Editing a nanobody against a FeoA family protein

The surface this nanobody covers on its target, a FeoA family protein, is a patch of strands bordered by loops and helices, with both nonpolar and charged side chains. Every structure and binding outcome here comes from computer prediction, not measurement.

Target sequence: MTQIPHHNGHSHHQPILLGNARRGYRGVVQAIDPQRGTSSLQPVELESRLIELGFVEGAKVEVLHEGIIGRDPIAVRVDNITIAVRRREAMAVVLM

Starting nanobody: EVQLVESGGGLVQAGGSLRLSCVASGIRVEYHTLAWYRQPPGNERDWVATIKEEDTVYADSVKGRFTVSRDNAKNTLYLQMNSLEPEDTATYYCWDQNNNIWGQGTLVTVSS

The two are predicted to dock like this:
Amino acid sequence: MTQIPHHNGHSHHQPILLGNARRGYRGVVQAIDPQRGTSSLQPVELESRLIELGFVEGAKVEVLHEGIIGRDPIAVRVDNITIAVRRREAMAVVLM
Amino acid sequence: EVQLVESGGGLVQAGGSLRLSCVASGIRVEYHTLAWYRQPPGNERDWVATIKEEDTVYADSVKGRFTVSRDNAKNTLYLQMNSLEPEDTATYYCWDQNNNIWGQGTLVTVSS
């Protein structure tokens, strides 16, 4: 119970990461934690790129489509624009 | 300094094919995430497909009919459109996701 007790807007024990989300998942961005992601970019650079793409606190996201191989990249609607990201990069995007 | 210029649009009959080009300058197409969008008359801009590295992802409405490709020597992104339907009528835009830069668009009209 303590590690998985409560499932309202309080005290979620395991964050939901965009990189693990399946097609059809809808969520709201909580934060970017670039250390959770993997990219050819340095962590600070990855964070900056994700912010520029619209992954800021409160942004609404929806996983719309997946690539054929490995369900990657994913096409994600961020507010009003659809972008493509690798699942490994999207691990940096923490959802509420 | 980054520019994207689309071309190849025109009038085509339903069932036909058309290839759009997006010539880039100021970037190298092989290193950027590039997308095609389209805006039907009187409607919002819709995502069509994206190529990231060597992998692609498509909207369901175009899967199996449209193919995105690159020609690195010509620094050009292509959209091959087959089995065109009147609902594919739109202005098609190339988008550089990395820089958030749009082309000016090329009009495709599909007659029934």
């Amino acid at each position: 119970m303590t590690q998985i007790p409560h499932h309202n807007g309080h005290s979620h024990h395991q964050p939901i990461l965009l990189g693990n989300a399946r097609r059809g998942y809808r969520g709201v961005v909580q934060a970017i934690d670039p250390q959770r992601g993997t990219s050819s970019l340095q962590p600070v650079e990855l964070e900056s790129r994700l912010i520029e793409l619209g992954f800021v606190e409160g942004a609404k996201v929806e996983v719309l489509h997946e690539g054929i191989i490995g369900r990657d990249p994913i096409a994600v609607r961020v507010d009003n624009i659809t972008i493509a990201v690798r699942r490994r990069e999207a691990m940096a995007v923490v959802l509420m | 300094e980054v520019q994207l210029v689309e071309s190849g649009g025109g009038l085509v009959q339903a069932g036909g094919s058309l290839r759009l080009s997006c010539v880039a300058s100021g970037i190298r197409v092989e290193y950027h995430t590039l997308a095609w969008y389209r805006q039907p008359p009187g409607n919002e801009r819709d995502w069509v497909a994206t190529i990231k590295e060597e992998d692609t992802v498509y909207a369901d409405s175009v899967k199996g009919r449209f193919t995105v490709s690159r020609d690195n020597a010509k620094n050009t992104l292509y959209l091959q459109m087959n089995s065109l339907e009147p609902e594919d009528t739109a202005t098609y835009y190339c988008w550089d996701q990395n820089n958030n830069i749009w082309g000016q668009g090329t009009l495709v009209t599909v007659s029934s």

Residues are numbered sequentially along each chain, not by an antibody convention. CDR1 to CDR3 are the binder's variable loops. Each mutant is made from and compared with the incumbent, the best design so far, and its edits carry forward only if it takes over.

What affinity change is expected for T33H?

Prediction: A large decrease. Binder Thr33, in CDR1, only grazes target Ala84, and with histidine there the binder cannot be placed reliably. The site may lack room for a ring.

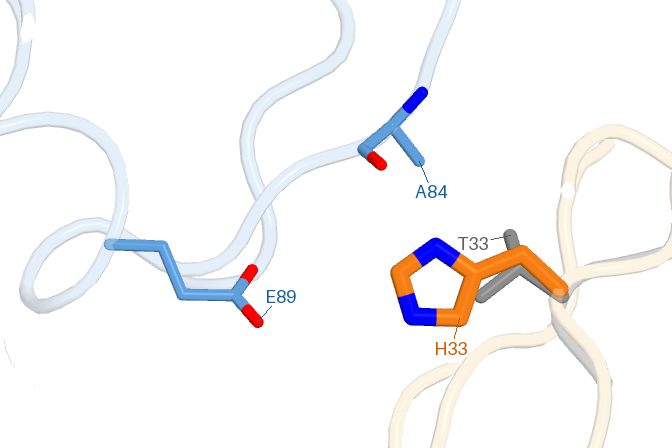
T33H overlaid on the incumbent's pose near target Ala84 and Glu89, with the old side chain gray, the new one orange and target residues blue. These views use one predicted model apiece and draw its polar contacts as dashes; the description keeps to bonds found in a majority of the models.

Is Q97Y likely to make the binder stickier?

Prediction: No, likely far less sticky. Binder Gln97, in CDR3, rests against target Leu53 and Ile83 and hydrogen-bonds to the Ala84 backbone. The mutant yields no dependable complex, perhaps because a bulky ring cannot replace that slender amide.

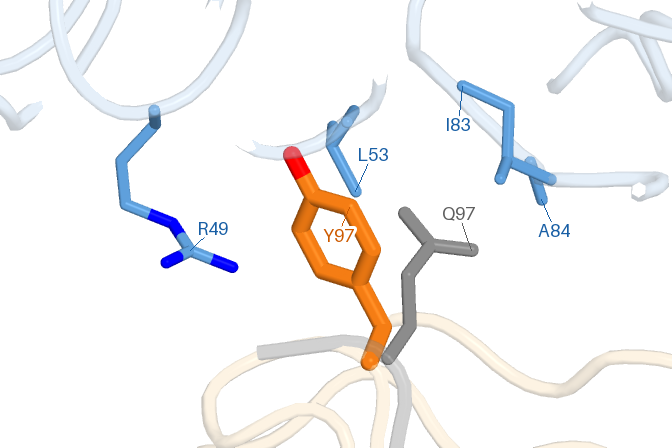
Q97Y overlaid on the incumbent's pose near target Leu53, Ile83 and Ala84.

K52R: keep or toss?

Prediction: Toss; binding worsens sharply. Binder Lys52, in CDR2, lies against target Pro73, Val85 and Arg86 and forms a salt bridge with Glu89. Arginine preserves the charge but leaves the pose uncertain, suggesting its broader tip fits poorly.

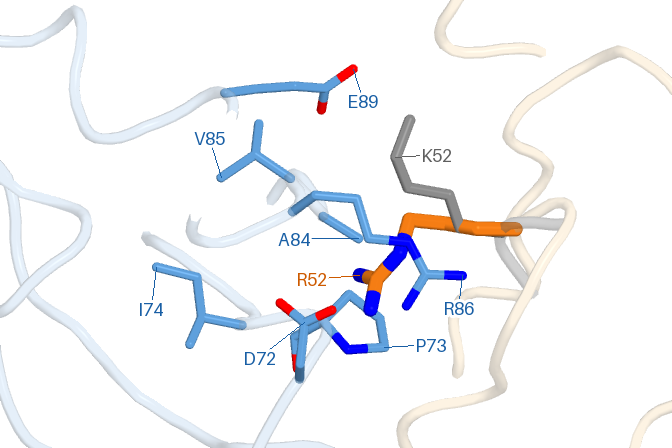
K52R overlaid on the incumbent's pose near target Pro73, Val85, Arg86 and Glu89.

How would you describe the impact of T50A+D55N on binding?

Prediction: Strongly negative, most likely. In the binder's CDR2, Thr50 touches target Ala84 and Asp55 pairs with target Arg86. One edit removes a hydroxyl and some bulk, the other a charge. No reliable pose emerges, and either could be responsible.

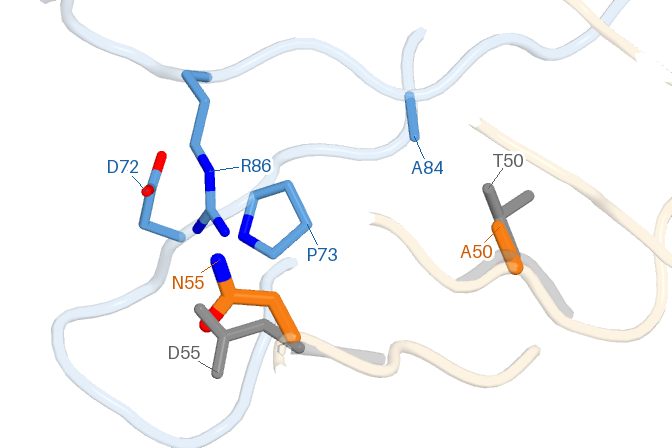
T50A+D55N overlaid on the incumbent's pose near target Pro73, Ala84 and Arg86.

Does K52I change how well the binder holds on?

Prediction: Yes, the hold becomes firmer, and this mutant becomes the incumbent. Binder Ile52 gives up the salt bridge to target Glu89 but adds Ala84 to its packing against Pro73, Val85 and Arg86. Its backbone hydrogen bond to target Arg86 survives. A branched hydrocarbon probably suits this largely nonpolar spot better than a positive charge beside an arginine.

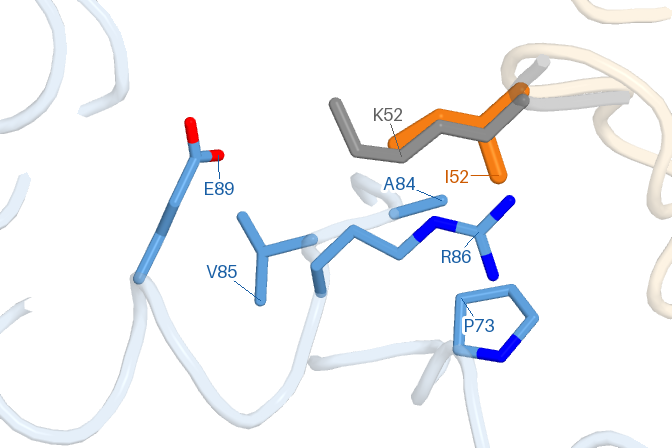
K52I with target Pro73, Ala84, Val85, Arg86 and Glu89.

What affinity change is expected for I52D+D55G?

Prediction: A large decrease. Binder Asp52 gains a salt bridge to target Arg86 but leaves Ala84 and Val85, while binder Gly55 loses its predecessor's bridge to that arginine. Binder Glu54 also picks up target Arg86, yet the new charge pairs apparently cannot repay the losses.

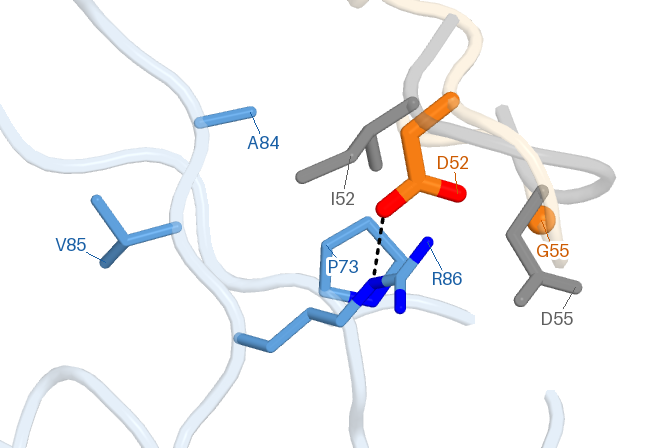
I52D+D55G with target Pro73, Ala84, Val85 and Arg86.

Is T33P+Y58H likely to make the binder stickier?

Prediction: No, likely about unchanged, so the incumbent stays. Binder Pro33 loses a faint contact with target Ala84, and CDR2 position 58 skims target His65 with either ring. Neither original side chain seems to contribute much.

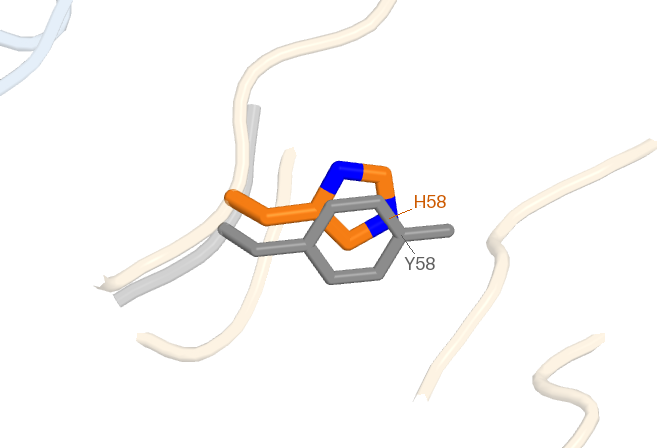
Y58H, with no target residue close enough to draw.

E53D+E54D: keep or toss?

Prediction: Either; binding is essentially unaffected, and the incumbent stays. Both CDR2 acids shorten but remain negative. Binder Asp53 keeps the salt bridge to target Arg86 and loses the one to Arg88, while binder position 54 has little contact to lose.

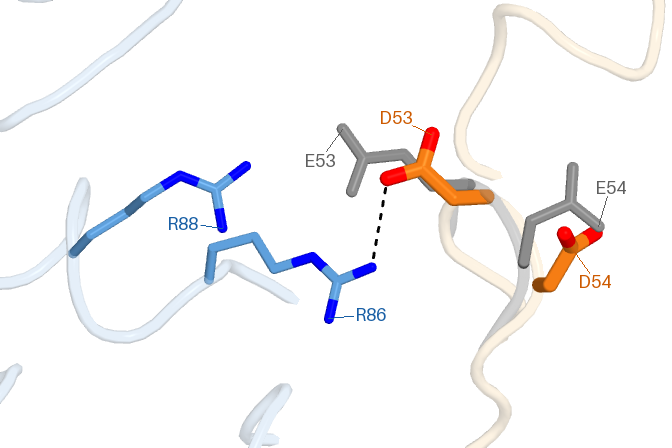
E53D+E54D with target Arg86 and Arg88.

How would you describe the impact of V57I+A59T on binding?

Prediction: Positive, most likely, and both CDR2 edits join the incumbent. Binder Val57 touches target Pro73, whereas the longer Ile57 reaches target His65, Glu66 and Ile74. Binder position 59 only brushes target His65 either way. The added reach plausibly explains the gain, though neither edit is tested alone.

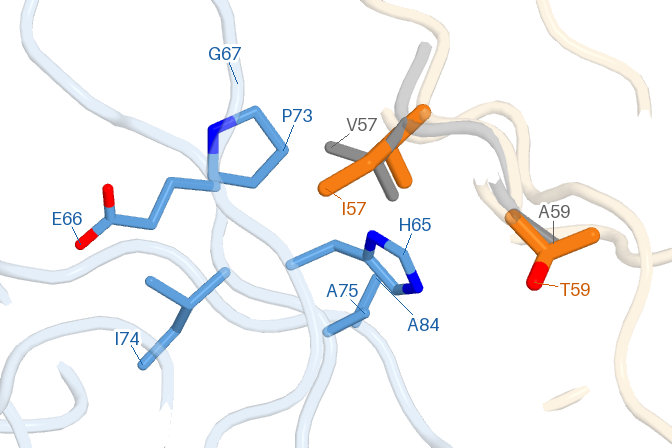
V57I+A59T with target His65, Glu66, Pro73 and Ile74.

Does T50R+D55E change how well the binder holds on?

Prediction: Yes, the hold is greatly reduced, with no trustworthy pose. A long, charged arginine replaces binder Thr50 against target Ala84, and the acid paired with target Arg86 lengthens. Crowding is plausible, but the edits cannot be separated.

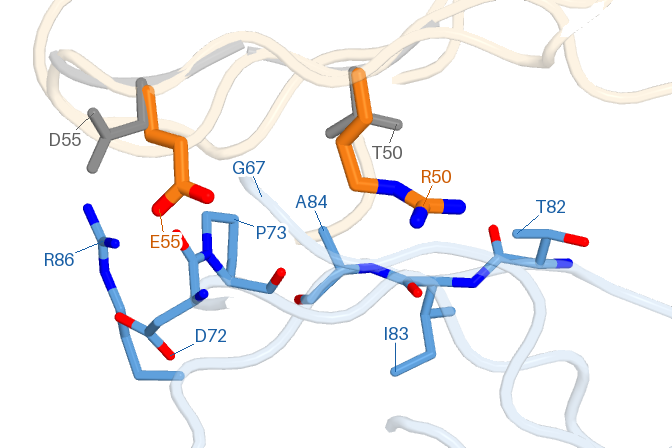
T50R+D55E overlaid on the incumbent's pose near target Pro73, Ala84 and Arg86.

What affinity change is expected for I52N?

Prediction: A large decrease. Binder Ile52 covers target Pro73, Ala84 and Val85. Asparagine is similar in size but polar, and gives no convincing complex, supporting the idea that this spot favors a nonpolar partner.

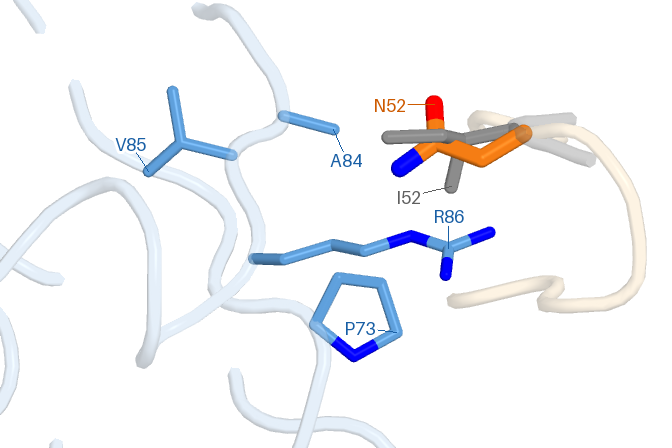
I52N with target Pro73, Ala84, Val85 and Arg86.

Is W95V+Q97V likely to make the binder stickier?

Prediction: No, likely less sticky. In the binder's CDR3, Val95 loses tryptophan's packing against target Ile81 and Ile83. Binder Val97 hardly reaches target Leu53, and its side chain cannot hydrogen-bond to the Ala84 backbone. Valine matches the nonpolar surroundings but appears too short.

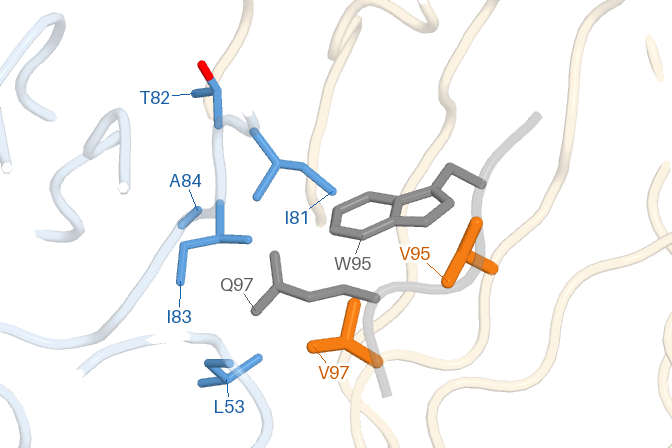
W95V+Q97V with target Leu53, Ile81, Ile83 and Ala84.

E53D: keep or toss?

Prediction: Toss; binding worsens. Binder position 53 forms a salt bridge with target Arg86 both before and after shortening, so the contacts do not explain the drop. The earlier neutral result includes E54D and comes from a different incumbent, so context may matter.

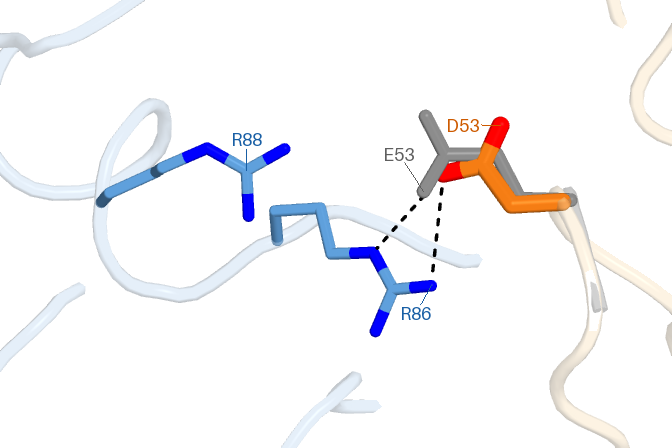
E53D with target Arg86 and Arg88.

How would you describe the impact of D55E+Y58N on binding?

Prediction: Negative, most likely. Binder Glu55 still meets target Pro73 but loses the salt bridge to Arg86, while binder position 58 stays marginal. The longer acid may put its charge out of position.

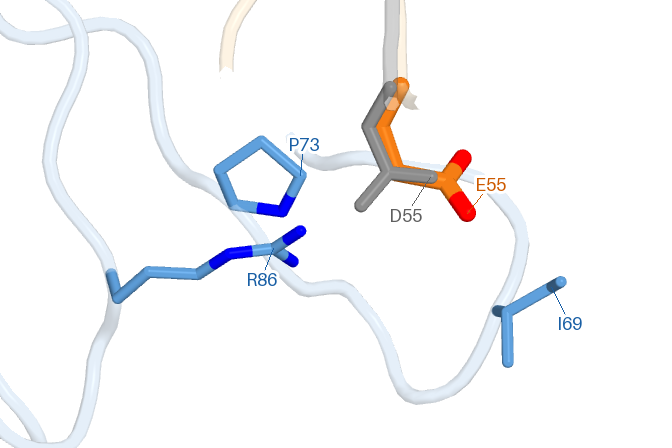
D55E with target Ile69, Pro73 and Arg86.

Does Y58V+Q97L change how well the binder holds on?

Prediction: Yes, the hold is reduced. Binder Leu97 leans on target Arg49 and Leu53 but loses Ile83 and the hydrogen bond to the Ala84 backbone. Binder Val58 sheds only a slight touch on target His65, so the missing amide is the likelier cause.

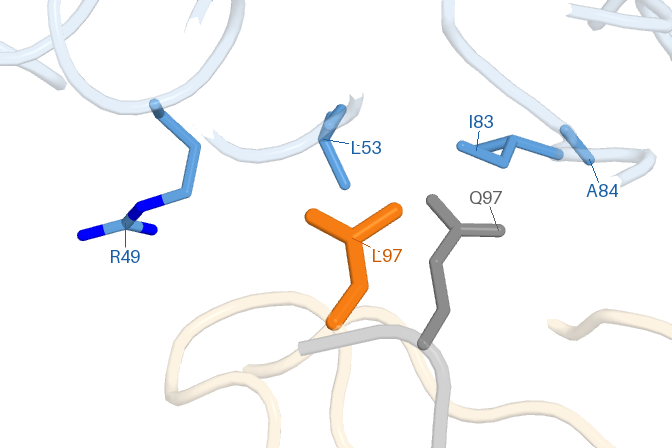
Q97L with target Arg49, Leu53, Ile83 and Ala84.

What affinity change is expected for I57E+W95Y?

Prediction: A large decrease, with the binder's placement unresolved. A charge replaces the hydrocarbon against target His65, Glu66 and Ile74, and a smaller, more polar ring replaces the one over target Ile81 and Ile83. Repulsion from target Glu66 and poorer packing could both contribute.

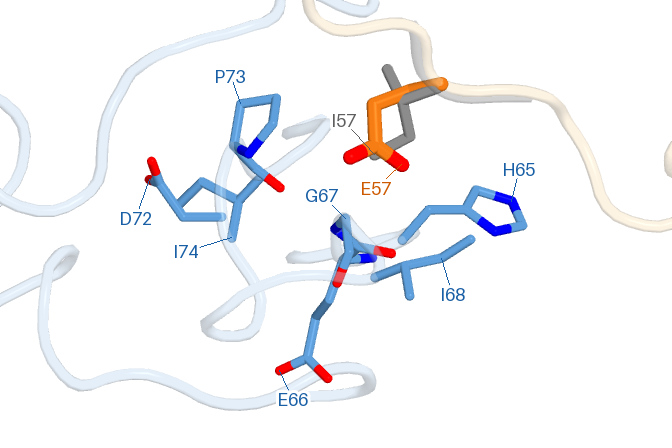
I57E overlaid on the incumbent's pose near target His65, Glu66 and Ile74.

Is I57F+T59L likely to make the binder stickier?

Prediction: No, likely less sticky. Binder Phe57 adds contacts with target Gly67, Pro73 and Ala75, while binder Leu59 makes no lasting contact. However, binder Trp47, Thr50 and Ile52 lose their packing against target Ala75, Ala84 and Val85, respectively. The ring may gain contact by prying its neighbors away.

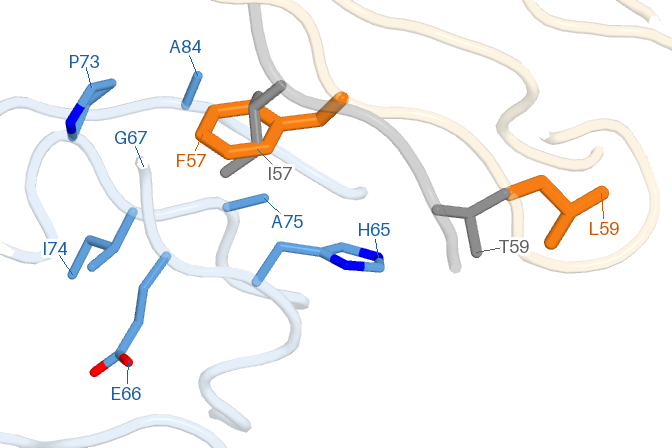
I57F+T59L with target His65, Gly67, Pro73 and Ala75.

T50S+D55S: keep or toss?

Prediction: Keep; binding improves, and this mutant becomes the incumbent. Binder Ser50 eases off target Ala84. Binder Ser55 stays against target Pro73 and trades the salt bridge with Arg86 for a hydrogen bond, while binder Ile57 gains contact with target Pro73. Small hydroxyl side chains may let CDR2 settle better, though the credit belongs to the pair.

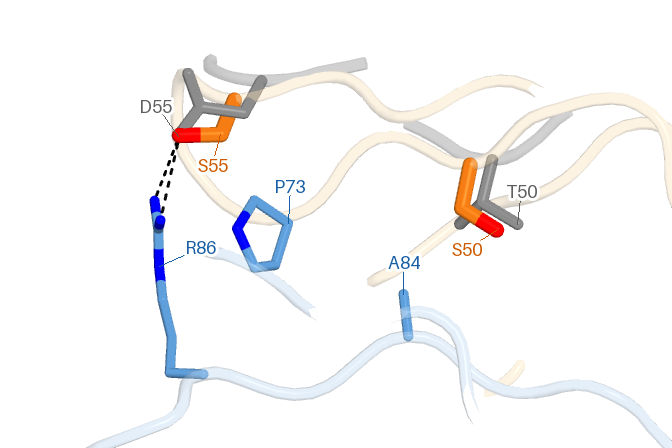
T50S+D55S with target Pro73, Ala84 and Arg86.

How would you describe the impact of E53N on binding?

Prediction: Strongly negative, most likely. In this incumbent, binder Glu53 forms salt bridges with target Arg86 and Arg88. The shorter, neutral asparagine merely grazes target Arg86, suggesting that negative charge, and perhaps reach, matters here.

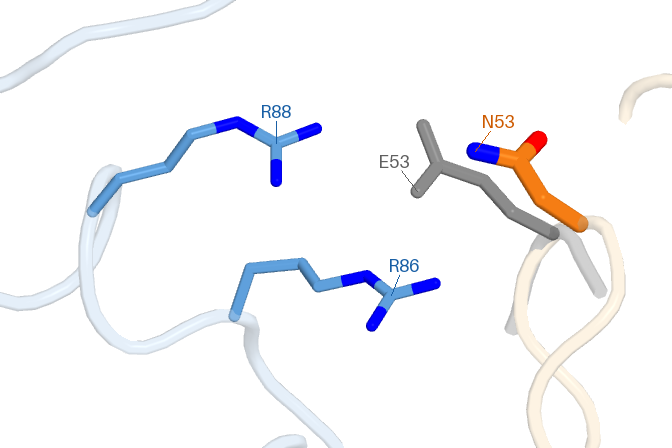
E53N with target Arg86 and Arg88.

The best design overall carries T50S+K52I+D55S+V57I+A59T, all in CDR2. It has a confidently modelled interface and is predicted to bind far better than the starting nanobody.

Final sequence: EVQLVESGGGLVQAGGSLRLSCVASGIRVEYHTLAWYRQPPGNERDWVASIIEESTIYTDSVKGRFTVSRDNAKNTLYLQMNSLEPEDTATYYCWDQNNNIWGQGTLVTVSS

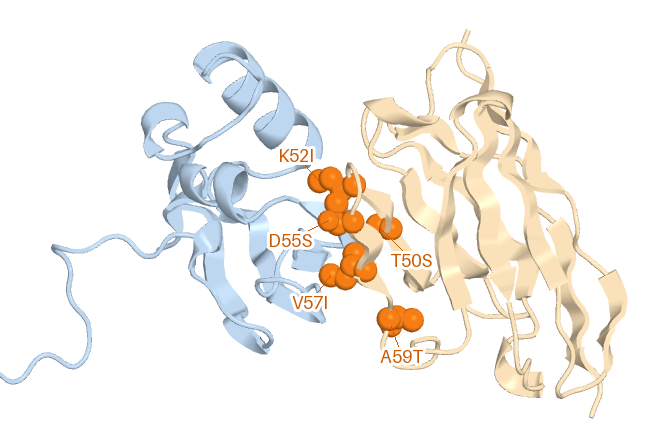
The whole final complex, with the target pale blue, the binder pale orange and side chains that differ from the start as orange spheres.

Against this target, the predictions favor medium-sized nonpolar side chains in the binder's CDR2: Ile52 over target Pro73, Ala84 and Val85, and Ile57 along target His65, Glu66 and Pro73 to Ala75. Beside them, they favor an acid at binder position 53, preferably glutamate, facing target Arg86 and Arg88, and serines together at binder positions 50 and 55.

In CDR3, they favor keeping the broad ring of binder Trp95 over target Ile81 and Ile83, and the amide of binder Gln97 on the target's Ala84 backbone. The binder's framework also takes part, though it is never edited: Tyr37 hydrogen-bonds to the backbone of target Thr82, Trp47 covers target His65, Ala75 and Thr82, and Asp60 pairs with target Arg23.

In the binder, the predictions disfavor polar or charged residues at 52, loss of the acid at 53, histidine at 33 and tyrosine at 97. Paired edits also caution, less directly, against arginine at 50, glutamate at 55, an acid or aromatic ring at 57, a smaller residue at 95 and a purely nonpolar one at 97.